Q: What surface of the target does this nanobody cover?

A: A largely hydrophobic patch of strands, bordered by loops carrying acidic residues, on a DUF2147 domain-containing protein from Flavobacteriaceae. The structures and binding changes discussed here are all computed, not measured.

Q: The target sequence is: MNKIYVLFTLIIMSNLSLAQDEKLVGTWVGNDKEGILIKFIFDDEGYVTMVSDGVEFGGKKFDVNGISASMKYKTDQSVNPHKVNYLLKDLSGEYPTTTMGGVYQYINDNSIKFRINPNLGESYDRFVDEVDEDTFILKKE

The starting nanobody, numbered sequentially rather than by an antibody scheme, is: QVQLQESGGGLVQPGGSLRLSCAASGTTRRLSYAGWYRQAPGKERELVASINGRFARIYAESVEGRFTISRDNVKNTLYLQMNSLKPEDTAMYYCRDLLSDSWGQGTQVTVSS

Predicted complex (target, then binder):
Amino acid sequence: MNKIYVLFTLIIMSNLSLAQDEKLVGTWVGNDKEGILIKFIFDDEGYVTMVSDGVEFGGKKFDVNGISASMKYKTDQSVNPHKVNYLLKDLSGEYPTTTMGGVYQYINDNSIKFRINPNLGESYDRFVDEVDEDTFILKKE
Amino acid sequence: QVQLQESGGGLVQPGGSLRLSCAASGTTRRLSYAGWYRQAPGKERELVASINGRFARIYAESVEGRFTISRDNVKNTLYLQMNSLKPEDTAMYYCRDLLSDSWGQGTQVTVSS
Repeated sequence: MNKIYVLFTLIIMSNLSLAQDEKLVGTWVGNDKEGILIKFIFDDEGYVTMVSDGVEFGGKKFDVNGISASMKYKTDQSVNPHKVNYLLKDLSGEYPTTTMGGVYQYINDNSIKFRINPNLGESYDRFVDEVDEDTFILKKE
Repeated sequence: QVQLQESGGGLVQPGGSLRLSCAASGTTRRLSYAGWYRQAPGKERELVASINGRFARIYAESVEGRFTISRDNVKNTLYLQMNSLKPEDTAMYYCRDLLSDSWGQGTQVTVSS
């Protein structure tokens, strides 16, 4: 009797920790430190597209140096600041899935701060005191 | 039409360093989506490193931790800093603009004692 209750509790807690952040879904727009227009687009199927100066990187299918790829996102809202990981998958299967990622924080309902490590295989786990070149402050469209 | 000119290649001893440059002309557009490729004798041309806007820097596994890709937007120039060079890095190195699919003529890097 007691063992069954413990098992159900663990399963429920495990599933809740894997839930995506539904508030992230949509388009977030701003500029980088050089004044380049930046968009982060999170869809409701778990794909993410990053746009710099009108050129896309990500989504369900895109080209990365001749390799057909997809990019999904996974959030972890159980930590502060919240974590986001981008999973870059080679659709041919030749290369293993690579991650990159960082942290995000809502400034308010329509504004968000991201800090994303651009080096594949690396992630940030905190913000820095001064806004650096990998930090983006974006507003929801 | 985008034109790309590589420079900075040469002969270097194992463990040495080189910095390759790729100057873009014929455009005012930034080289924000660009990369370095190499071709050794008898081998296929392979990706060395690419920069994809401000979002992703991608490196071949064989050069990770030793090479760094960067750009200077004022000079519209792409760089490849190559440290801890090995004989296996010997190749012709090419710059590529990913948006126009334009290639430079290449610069030779030879790592030999």

The first round is L99->R in CDR3, where the leucine rests against target V55. Is the variant stronger or weaker than the start?

A: Stronger, by prediction, so it becomes the running best. The arginine keeps that contact and hydrogen-bonds to the backbone of target D53, while binder R30 shifts its salt bridge from target E34 to D53. A long, polar side chain plausibly suits this edge.

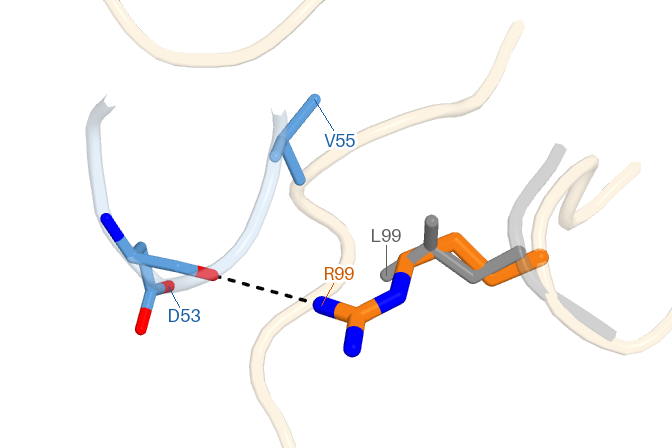
L99->R beside target D53 and V55, with the old side chain gray, the new one orange and target residues blue. Dashes in these pictures mark polar contacts in a single prediction; the text goes by what most predictions agree on, which may be fewer bonds.

Q: Binder N52 in CDR2 lies against target F57. Does N52->Y improve on the running best?

A: No, predicted binding is on a par, and the mutation is dropped. The tyrosine reaches target V64 and bonds to the N65 backbone, but binder Y33, S50 and R54 lose hydrogen bonds, perhaps cancelling the gain.

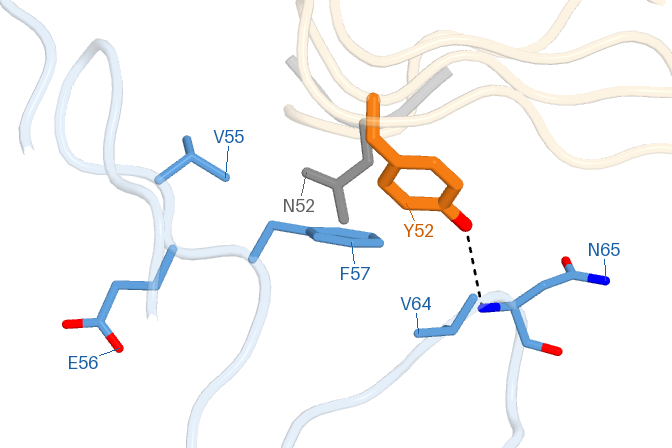
N52->Y with target F57, V64 and N65.

Q: Binder Y33 touches target V55, D63 and N65, while binder R54 forms salt bridges with target D32 and E133. Is Y33->A with R54->S expected to enhance or reduce affinity?

A: It is expected to reduce it. The alanine keeps only target V55, and the serine hydrogen-bonds to target D32 and S52. Lost charge pairing is a likely cost, though this round cannot separate the mutations.

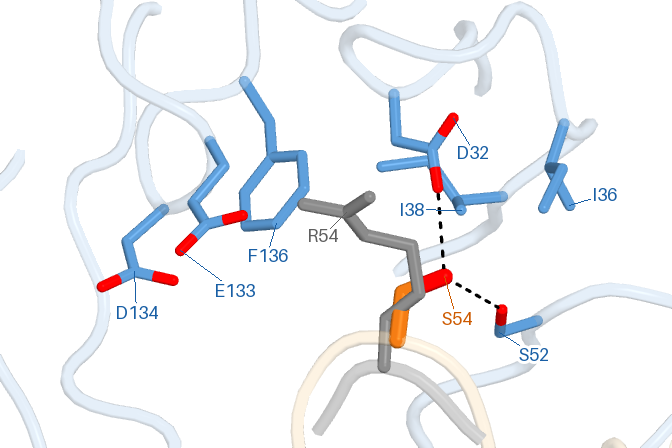
R54->S with target D32, S52 and E133.

Q: Binder R99 contacts target V55 and the D53 backbone. Is R99->K worse than the running best?

A: No, they are modelled as comparable, and arginine stays. The lysine only grazes target G54, suggesting that the arginine's particular contacts are dispensable.

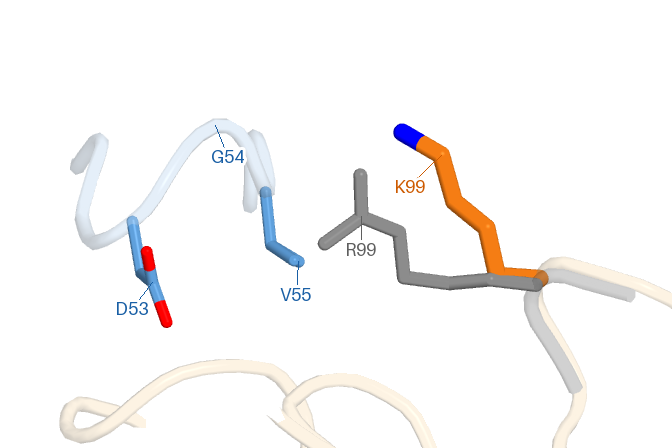
R99->K near target D53, G54 and V55.

Q: Next, Y33->A joins N52->Y. The old tyrosine meets target V55, D63 and N65, and the asparagine meets target F57. Stronger or weaker?

A: A stronger predicted binder, and the new running best. Binder Y52 lies across target V55, F57 and V64 and hydrogen-bonds to N65, while binder A33 still touches V55. Since N52->Y alone is neutral, shrinking position 33 probably lets the new ring settle.

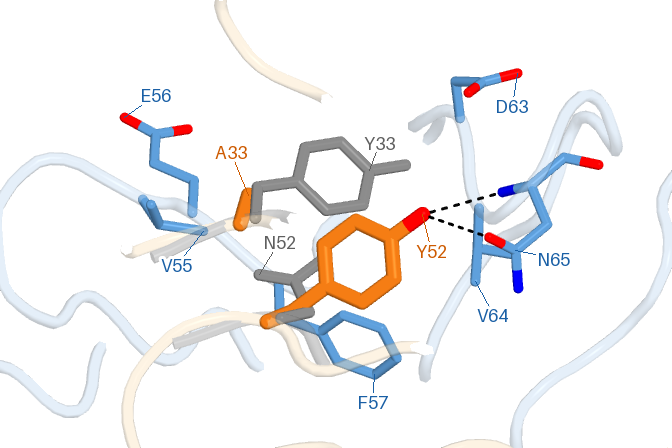
Y33->A and N52->Y with target V55, F57, V64 and N65.

Q: Binder R30 leans on target I36 and pairs with D53, while binder L98 skims target N65. Does R30->K with L98->G improve binding?

A: No, computed binding declines. The lysine scarcely reaches target D53, and the glycine makes no lasting contact. Either the lost arginine contacts or a more flexible CDR3 could be responsible.

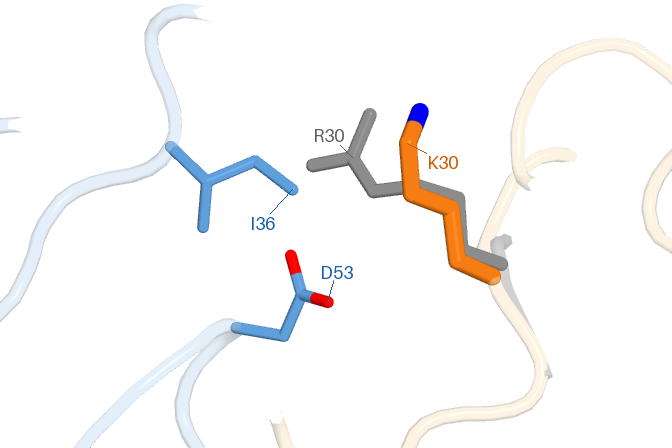
R30->K beside target I36 and D53.

Q: Binder S32 in CDR1 sits against target D53. Should S32->Y enhance or reduce affinity?

A: The prediction is a reduction. The ring adds target I36, S52 and V55, but binder R30 loses I36, and binder A33 and Y52 lose V55. It seems to displace its neighbours.

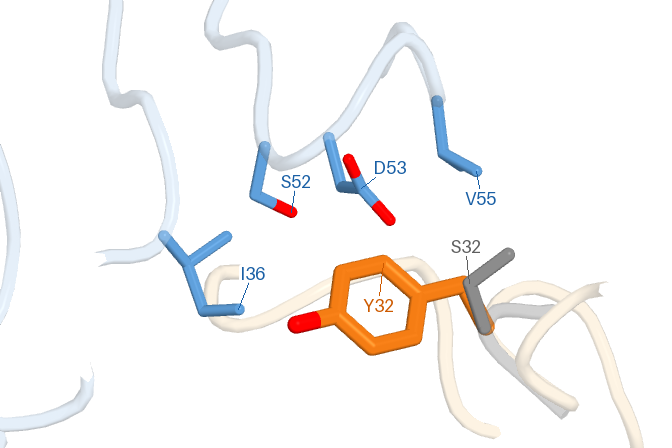
S32->Y among target I36, S52, D53 and V55.

Q: Binder G53 brushes target S52 and V55, and binder F55 nestles among target I38, F40, M50, V51, S52 and F136. Is G53->K with F55->Y worse?

A: Yes, far worse in the model. The lysine pairs with target D32, but the tyrosine retains only target M50 and S52. A hydroxyl may be unwelcome in this greasy pocket, or bulk at 53 may pry the loop away.

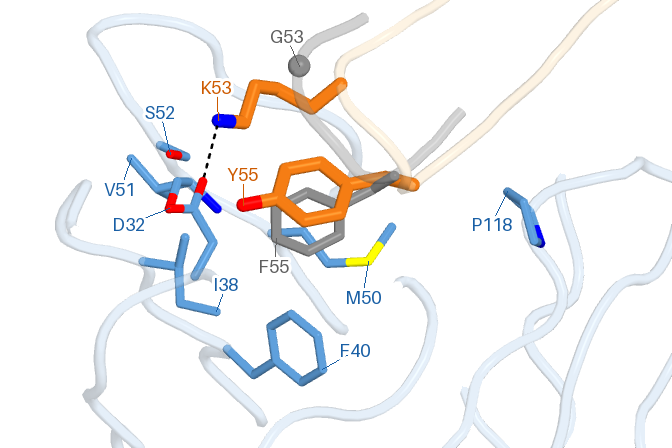
G53->K and F55->Y with target D32, I38, F40 and M50.

Q: Binder L31 has no stable target contact, and binder L98 just reaches target N65. Does L31->I with L98->F give a stronger or weaker binder?

A: A stronger one, as modelled, and both mutations carry forward. Neither residue gains contacts, so the cause is unclear. Binder S32 gains a hydrogen bond to target D53 amid other gains and losses, possibly reflecting shifted loops.

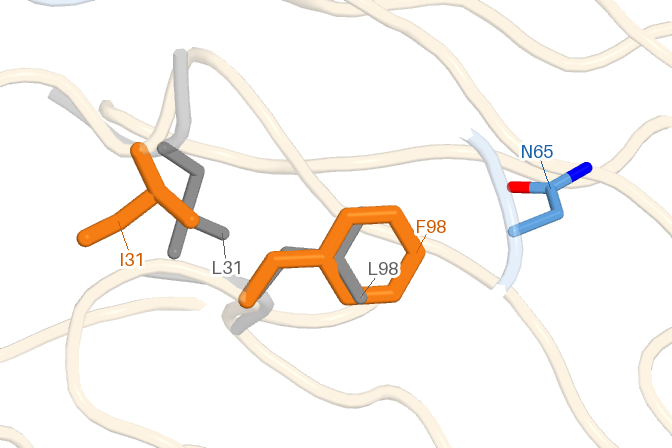
L31->I and L98->F with target N65.

Q: Binder R57 rests on target P118 and makes backbone-to-backbone hydrogen bonds with P118 and L120. Does R57->K improve binding?

A: No, it is predicted to be level, so arginine remains. Lysine loses the packing but preserves the backbone bonds, which probably matter more.

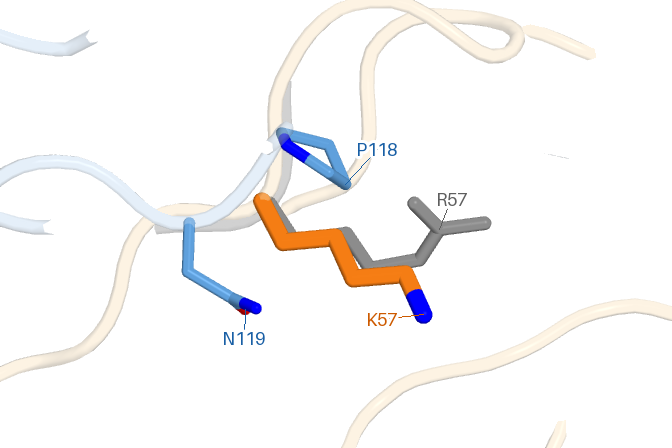
R57->K beside target P118 and N119.

Q: Binder R99 now only grazes target G54. Is R99->E expected to be enhancing or reducing?

A: Expected to be neither, and it is not kept. Glutamate makes no persistent contact. Tolerance of a charge reversal suggests this position now contributes little.

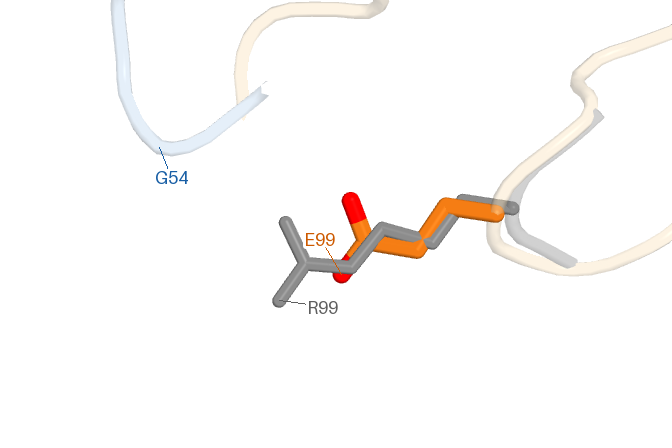
R99->E near target G54.

Q: Binder I58 presses against target L120. Is I58->A worse than the running best?

A: Yes, it is predicted to bind worse. Alanine still touches that leucine, but presumably buries less hydrophobic surface.

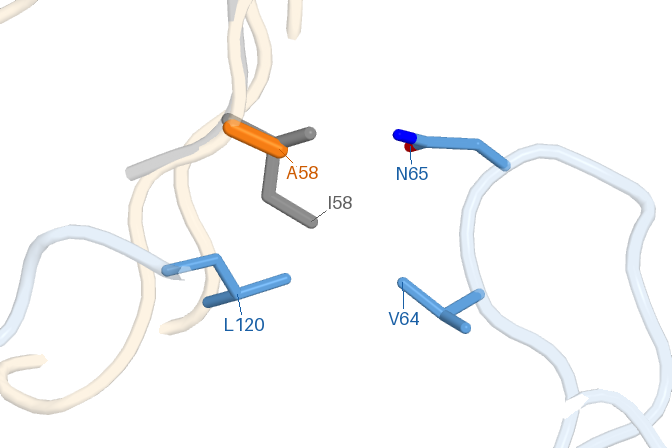
I58->A with target V64, N65 and L120.

Q: What about R99->Q, replacing the same light touch on target G54: stronger or weaker?

A: Neither; computed binding is equivalent, and the running best stands. Glutamine only skims target D53, G54 and V55, consistent with a peripheral position.

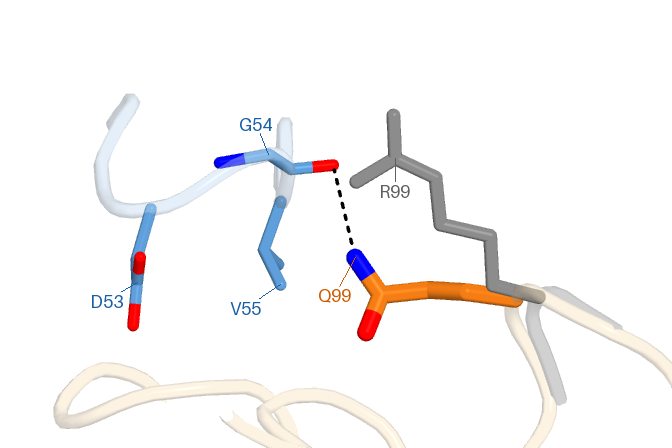
R99->Q near target D53, G54 and V55.

Q: Binder A56 meets target F57, and binder R57 holds the backbone of target P118 and L120. Does A56->L with R57->N improve binding?

A: No, modelled binding declines. The leucine adds target M100 and L120, and the asparagine keeps the backbone bonds while also bonding to target N119. However, binder F55 loses target V51 and binder S32 loses its bond to target D53, so the additions may disturb the wider fit.

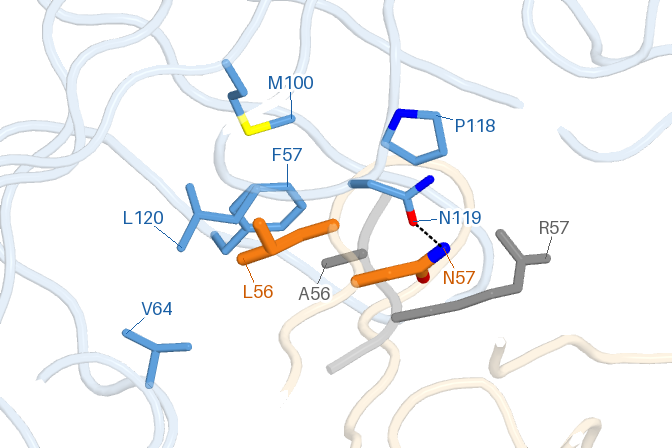
A56->L and R57->N with target F57, M100, N119 and L120.

Q: Binder G53 and R99 lightly touch target V55 and G54, respectively. Should G53->I with R99->E enhance or reduce affinity?

A: It is expected to reduce it sharply. Isoleucine pushes against target M50, V51, S52 and V55, and glutamate also meets V55. Since R99->E alone is neutral, the isoleucine is the likely cause, perhaps by crowding binder F55, which loses target V51.

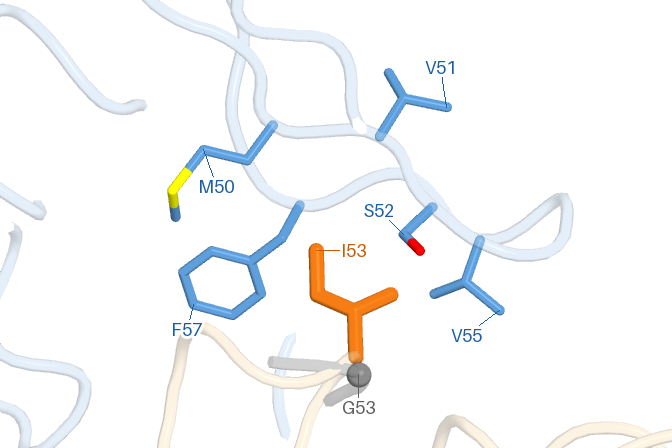
G53->I among target M50, V51, S52 and V55.

Q: Binder Y52 engages target F57, V64 and N65, while binder R54 pairs with target D32, E34 and E133. Is Y52->S with R54->I worse?

A: Yes, predicted binding is much worse. Serine keeps only target F57, and isoleucine touches target D32, I38 and F136 without any salt bridge. Losing the ring and losing the charge may both contribute.

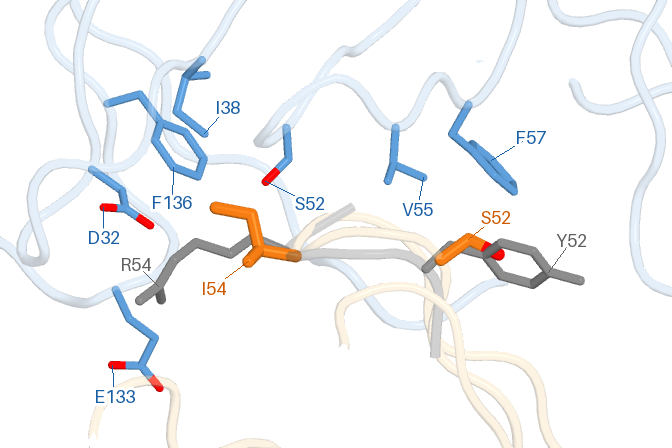
Y52->S and R54->I with target D32, F57, E133 and F136.

Q: Binder A33 now hardly reaches target V55. Is the reversion A33->Y stronger or weaker?

A: Weaker, by prediction. The tyrosine contacts target V55 and bonds to its backbone, but binder S50 and Y52 each lose hydrogen bonding to target N65. This supports the idea that tyrosines at 33 and 52 compete.

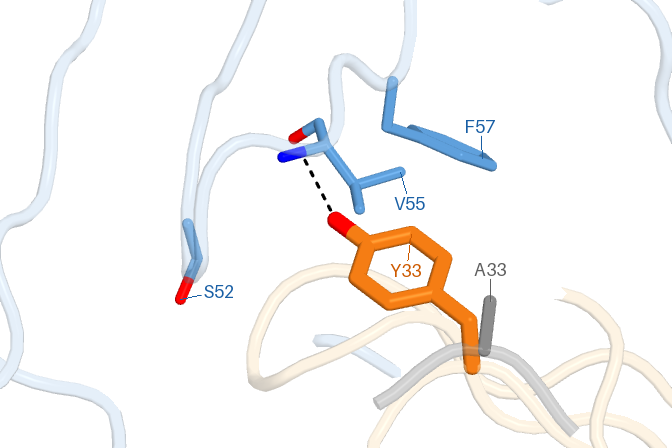
A33->Y beside target S52, V55 and F57.

Q: Which design is best overall?

A: The one carrying L31->I, Y33->A, N52->Y, L98->F and L99->R. It is predicted to bind far better than the start, with a confidently modelled interface.

Its sequence is: QVQLQESGGGLVQPGGSLRLSCAASGTTRRISAAGWYRQAPGKERELVASIYGRFARIYAESVEGRFTISRDNVKNTLYLQMNSLKPEDTAMYYCRDFRSDSWGQGTQVTVSS

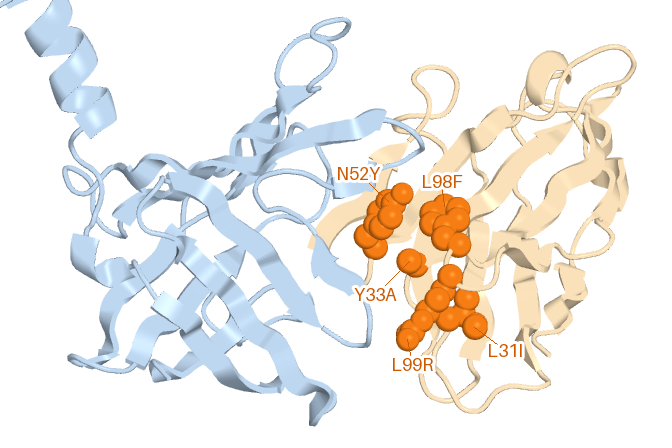
The final complex, with the target pale blue, the binder pale orange and side chains that differ from the start as orange spheres.

Q: What does this target want from a binder?

A: The predictions favor an interface carried by CDR2: phenylalanine at 55 in the hydrophobic pocket, arginine at 54 among the target's acids, and tyrosine at 52 over target F57 and V64, paired with a small residue at 33. Position 57 appears to work through its backbone, while 58 prefers a substantial hydrophobic side chain.

They also favor keeping binder R30 by target D53, and binder I31 with F98, though these are only changed in pairs. Position 99 accepts varied long, polar side chains. They argue against bulk at 32 or 53, and possibly against bulk at 56 or a hydroxyl on the ring at 55. Extra contacts seem not to pay when they displace those already in place.